# Minibinder design against UPF0147 protein DRN49_00640

The target was the archaeal UPF0147 protein DRN49_00640.

Target sequence: MVEDLSPARGSSLEESSSQSWEEKRDKAVQILEAVANDVGTPRNIRRAAKAAADELFNEKYTPAVRAANAIEMIEEIINDPNMPVFTRTQLWMAISILETIRSMPT

Starting binder: LEWLVERLQRFFREEMAGFGLDLIARAAIRFLRKYIRKLEADPSLSREEKVRRVEAKVDQIEEDFRELARQAAQ

All structures and outcomes here were computed, not measured, so any statement about binding is a prediction from a modeled interface.

## Trial 1: R30H+E67S

In binder helix 2, R30 lay against the target's E99 and formed a salt bridge with it, close to the like-charged target residue R102. In helix 3, E67 rested on the target's V85 and T89.

The variant came out behind the starting design in the prediction. It could not be placed on the target reliably, so its contacts were unknown. Histidine is short and mostly uncharged, and serine covers little surface, so either mutation could have removed a useful contact.

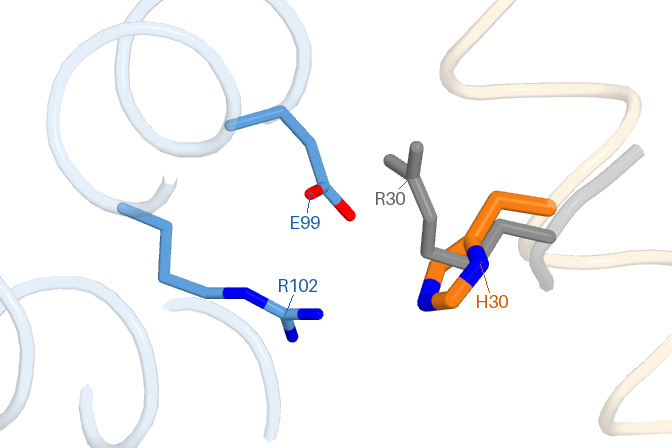
R30H with target residues E99 and R102; in the close-ups, the old side chain is gray, the new one orange and the target's residues blue. These views use one predicted model apiece and draw its polar contacts as dashes; a bond that most other predictions lack is treated as absent in the text.

## Trial 2: K57V

The binder's K57, in helix 3, sat against N79 in a target loop.

The result was a large predicted gain, and K57V was carried forward. V57 only grazed N79, while the binder's F31 picked up a contact with that residue. Replacing a long, charged side chain with a compact one may have let the loop settle against the phenylalanine.

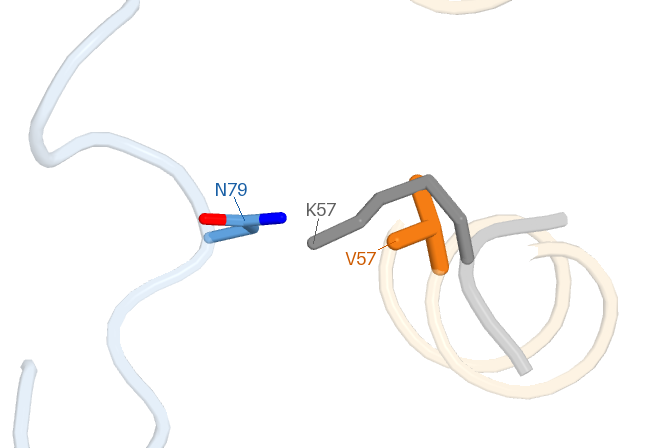
K57V beside the target's N79.

## Trial 3: I29E+R30K

Both positions were in binder helix 2. I29 had no consistent contact with the target, whereas R30 paired with the target's E99.

This pair fell far behind the best design so far in the prediction, and no dependable bound structure emerged. Lysine keeps the positive charge that suits E99, which made I29E the likelier cause: a charge in place of a hydrophobic side chain could have disturbed the binder's own packing. This trial alone could not separate the two.

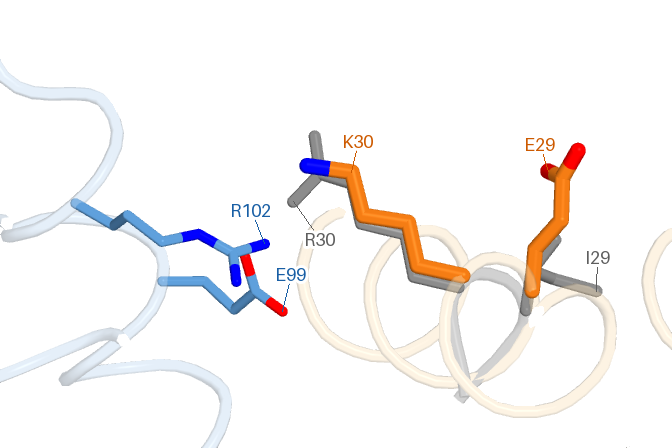
I29E+R30K, laid onto the earlier design's pose, with target residues E99 and R102.

## Trial 4: R30Q+Q71R

The binder's R30 supplied the salt bridge to the target's E99. Its Q71, in helix 3, leaned on the target's F86.

Together the mutations were expected to hurt badly. Q30 made only faint contact with E99, R71 stayed on F86, and the binder's A27 gained a contact with the target's I95. Glutamine can form hydrogen bonds but has no charge, so the missing salt bridge was a plausible cause, although Q71R may have contributed.

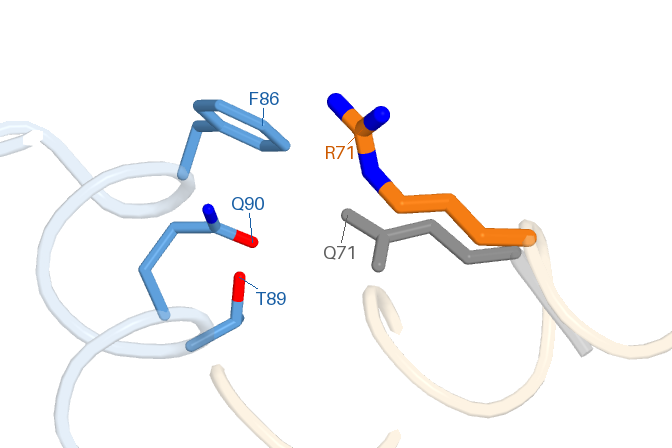
Q71R with target residues F86, T89 and Q90.

## Trial 5: L23F+K34N

Early in binder helix 2, L23 just brushed the target's S96 and T100. Further along, K34 formed a salt bridge with the target's E75, near the positive R102.

A large predicted loss followed. F23 made fuller contact with T100, but N34 scarcely reached E75, and the binder's I24 lost its contact with the target's M93. The short, neutral asparagine probably gave up more than the ring added, though the ring itself may have shifted the helix.

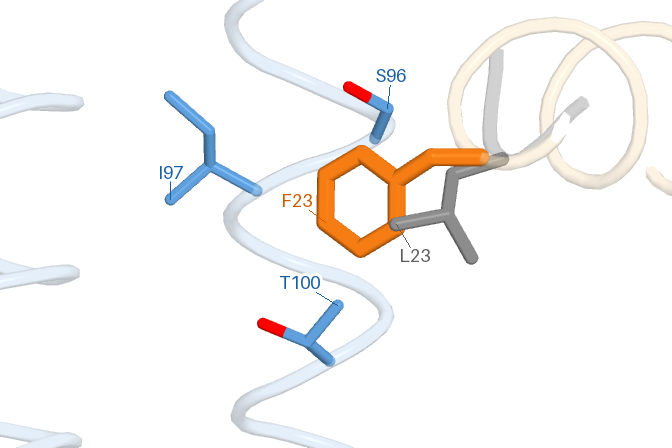
L23F with target residues S96, I97 and T100.

## Trial 6: F31Y+D64V

The binder's F31, in helix 2, nestled among the target's E75, I78, N79 and W92. D64, in helix 3, touched the target's R88 and W92, forming a salt bridge with the first and a hydrogen bond with the second.

The prediction put this variant well behind, without a trustworthy placement on the target. Valine can make neither of the aspartate's polar bonds, and tyrosine adds a hydroxyl in a partly hydrophobic site. Either could have unsettled the binder's hold on W92.

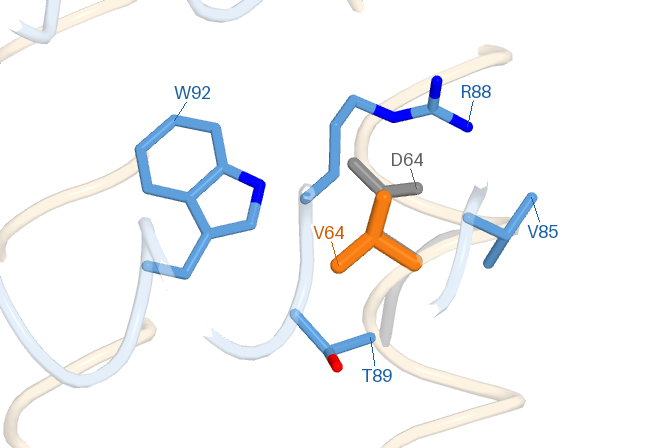
D64V, laid onto the earlier design's pose, with target residues V85, R88, T89 and W92.

## Trial 7: R30L+L68F

R30 of the binder was paired with the target's E99, and L68, in helix 3, lay across the target's T89 and M93.

The outcome was a steep predicted loss. L30 hardly touched E99, while F68 kept both of the leucine's contacts. The binder's L23, D64 and F65 gained contacts with the target's T100, V85 and W92, respectively. However, D64 lost its hydrogen bond and packing with W92, and the binder's E67 left the target's T89. The larger ring may have displaced helix 3, and the added packing apparently could not make up for the lost polar bonds.

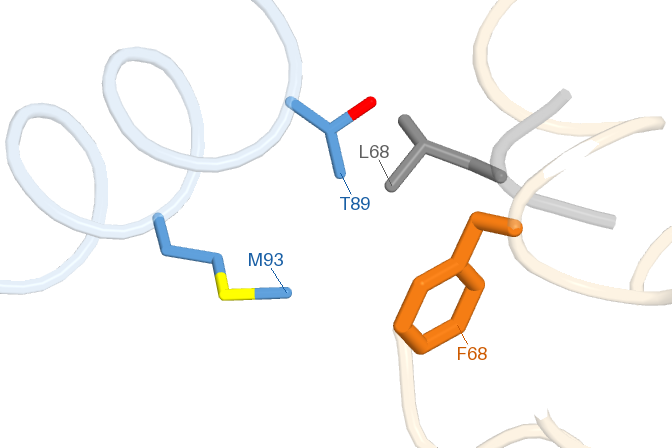
L68F with target residues T89 and M93.

## Trial 8: F31Y+K34Q

These binder residues, a turn apart in helix 2, shared the target's E75. K34 formed a salt bridge with it, and F31 touched it along with I78, N79 and W92.

The two mutations were expected to hurt considerably. Y31 kept the other contacts but lost N79, and Q34 only skimmed E75. As in trial 5, a neutral amide could not replace the lysine's salt bridge. That was a likely cost, but the tyrosine also removed the contact gained in trial 2.

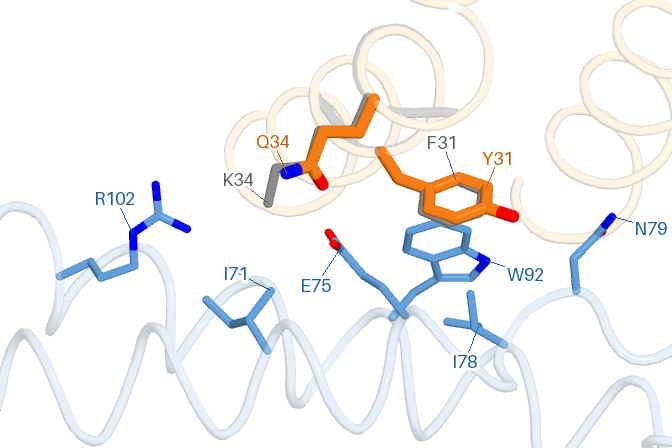
F31Y+K34Q with target residues I71, E75, I78, N79, W92 and R102.

## Trial 9: R30W+D64A

The binder's R30 formed a salt bridge with the target's E99, and its D64 bonded to the target's R88 and W92.

This variant came out far behind in the prediction, and its position on the target was uncertain. Neither bulky tryptophan nor small alanine carries a charge, so each contacting helix gave up a salt bridge, which probably explained the result.

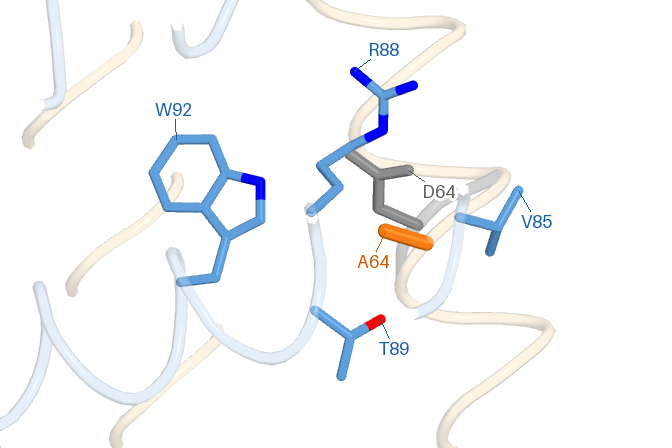
D64A, laid onto the earlier design's pose, with target residues V85, R88, T89 and W92.

## Trial 10: I24L+D64S

I24, in binder helix 2, covered the target's W92, M93 and S96. The binder's D64 held the target's R88 and W92.

The predicted loss was large. L24 kept W92 and S96 but lost M93, and S64 merely rested against W92, making neither polar bond. The binder's A27 gained the target's E99, while its E67 lost the target's V85. Serine was probably too short and lacked the charge for R88, and leucine's different branching may have fitted less well.

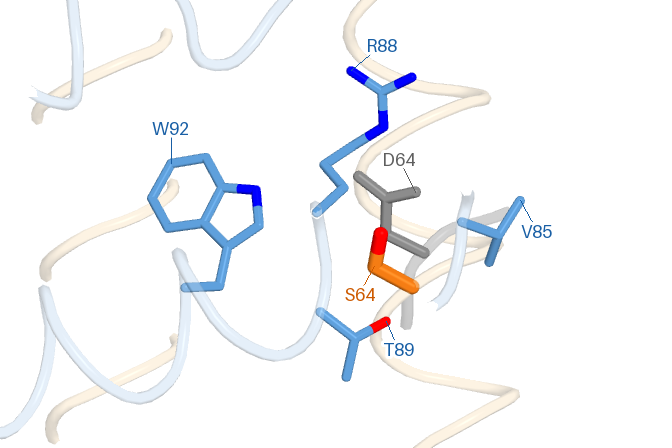
D64S with target residues V85, R88, T89 and W92.

## Trial 11: F19Y+R30K

F19 sat in a binder loop and made no lasting contact with the target. The binder's R30 paired with the target's E99, near R102.

The pair came out ahead in the prediction, and both mutations were carried forward. Y19 also stayed off the target, and K30 kept the packing and salt bridge with E99, still near R102. These unchanged contacts did not explain the gain, and neither mutation could be credited alone. Lysine was evidently acceptable here, which strengthened the suspicion of I29E in trial 3.

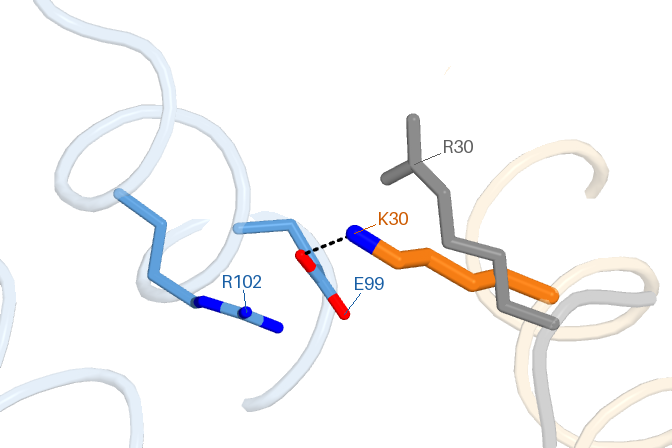
R30K with target residues E99 and R102.

## Trial 12: D64N

The binder's D64 still formed its salt bridge with the target's R88 and its hydrogen bond with W92.

This single mutation was expected to hurt severely, and the modeling gave no reliable complex. Asparagine is nearly the same size and shape as aspartate but is neutral. The negative charge therefore seemed to be what mattered, consistent with the valine, alanine and serine variants.

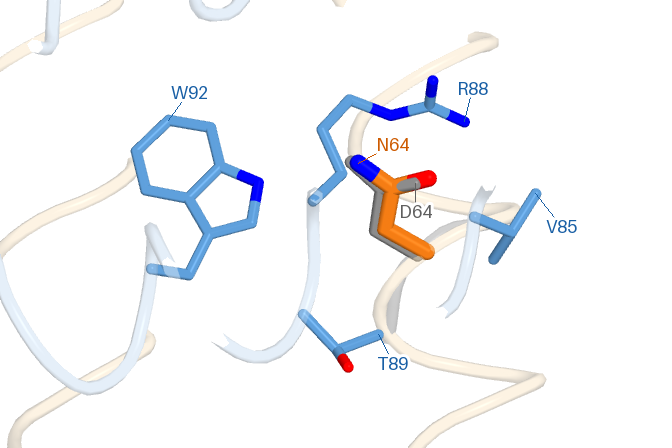
D64N, laid onto the earlier design's pose, with target residues V85, R88, T89 and W92.

## Trial 13: M16I+L23P

M16, in binder helix 1, had no regular contact with the target. L23, in helix 2, lightly touched the target's S96.

The variant gave a predicted gain and became the best design so far, with both mutations kept. I16 remained off the interface and P23 still only grazed S96, but the binder's Q71 gained a hydrogen bond to the target's T89. Proline is often tolerated near the start of a helix and may have stiffened this one. Either mutation could have adjusted how the helices sat, and the contacts did not show which.

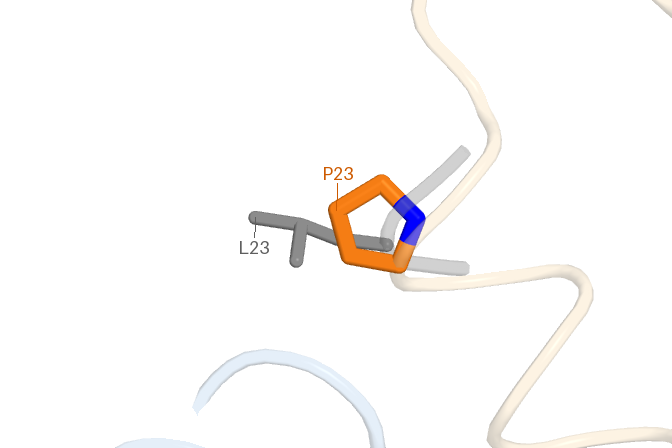
L23P, with no target residue close enough to be drawn.

## Trial 14: I24F

The binder's I24 fitted against the target's W92, M93 and S96.

Phenylalanine left the design far behind in the prediction, with no convincing bound arrangement. The rigid ring was probably too large for this spot. Together with the leucine variant in trial 10, this suggested that shape mattered here as well as hydrophobicity.

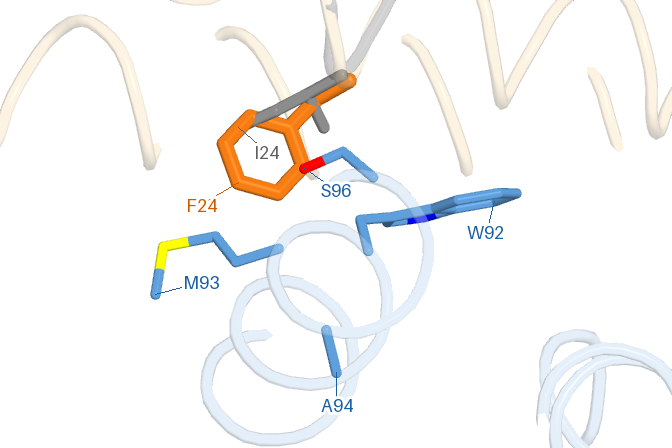
I24F, laid onto the earlier design's pose, with target residues W92, M93, A94 and S96.

## Trial 15: F31Y+V57Y

The binder's F31 contacted the target's E75, I78, N79 and W92, while V57 made only glancing contact with N79.

A heavy predicted loss resulted, and the binder could not be positioned with confidence. Tyrosine at 57 restored bulk where a smaller residue had been favored, and the two rings may have crowded the target's N79 loop. F31Y had now appeared in three losing variants, though never alone.

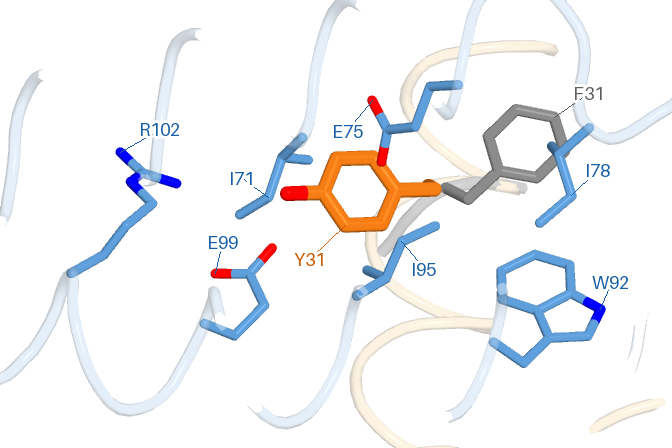
F31Y, laid onto the earlier design's pose, with target residues I71, E75, I78, W92, I95, E99 and R102.

## Trial 16: E63F+D64T

In binder helix 3, E63 lay against the target's V85, and its neighbor D64 bonded to the target's R88 and W92.

The prediction placed this pair far behind the best design so far. F63 stayed on V85, and T64 touched R88 and T89 but lost the salt bridge and all contact with W92. The binder's Q60 gained a hydrogen bond to R88, while its Q71 lost the one to T89. Removing the charge at 64 was again the likeliest cause, though E63F was not tested separately.

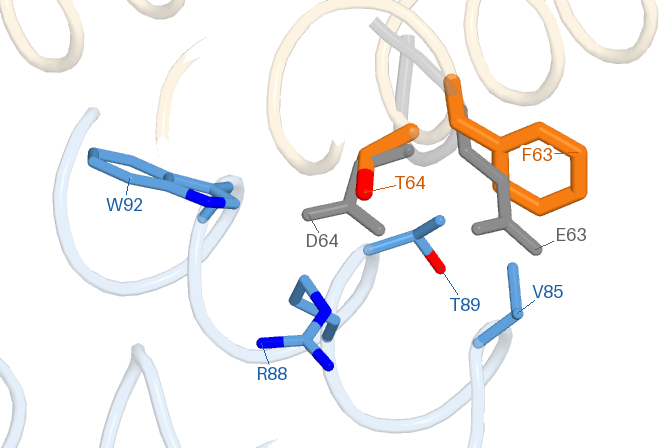
E63F+D64T with target residues V85, R88, T89 and W92.

## Final design

The best design overall came from trial 13 and carried M16I+F19Y+L23P+R30K+K57V. It came out far ahead of the starting binder in the prediction, with a confidently modeled interface.

Final binder: LEWLVERLQRFFREEIAGYGLDPIARAAIKFLRKYIRKLEADPSLSREEKVRRVEAVVDQIEEDFRELARQAAQ

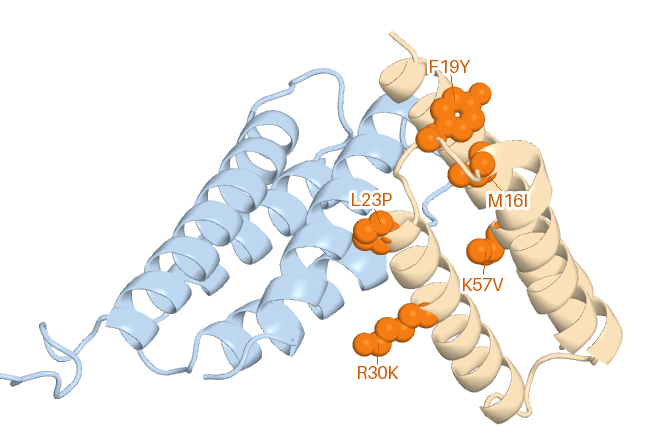
The whole final complex, with the target in pale blue, the binder in pale orange and the side chains that differ from the start as orange spheres.

## What the predictions favor

The predictions favored a binder whose helices 2 and 3 surrounded the target's W92 with I24, A28, F31 and I61, while L68 covered the target's T89 and M93. Isoleucine suited binder position 24 and phenylalanine suited 31. A small residue at 57 was favored, apparently leaving room for the target's N79 loop.

Three binder charges framed this patch. The best supported was aspartate at 64, bonded to the target's R88 and W92, where even asparagine brought a large predicted loss. The others were lysine or arginine at 30, facing the target's E99, and lysine at 34, facing its E75. Every variant that neutralized one of these came out behind, although those at 30 and 34 always carried a second mutation.

The predictions argued against removing these charges or placing a ring at binder position 24. Less certainly, they also disfavored tyrosine at 31 or 57, phenylalanine at 68 and glutamate at 29.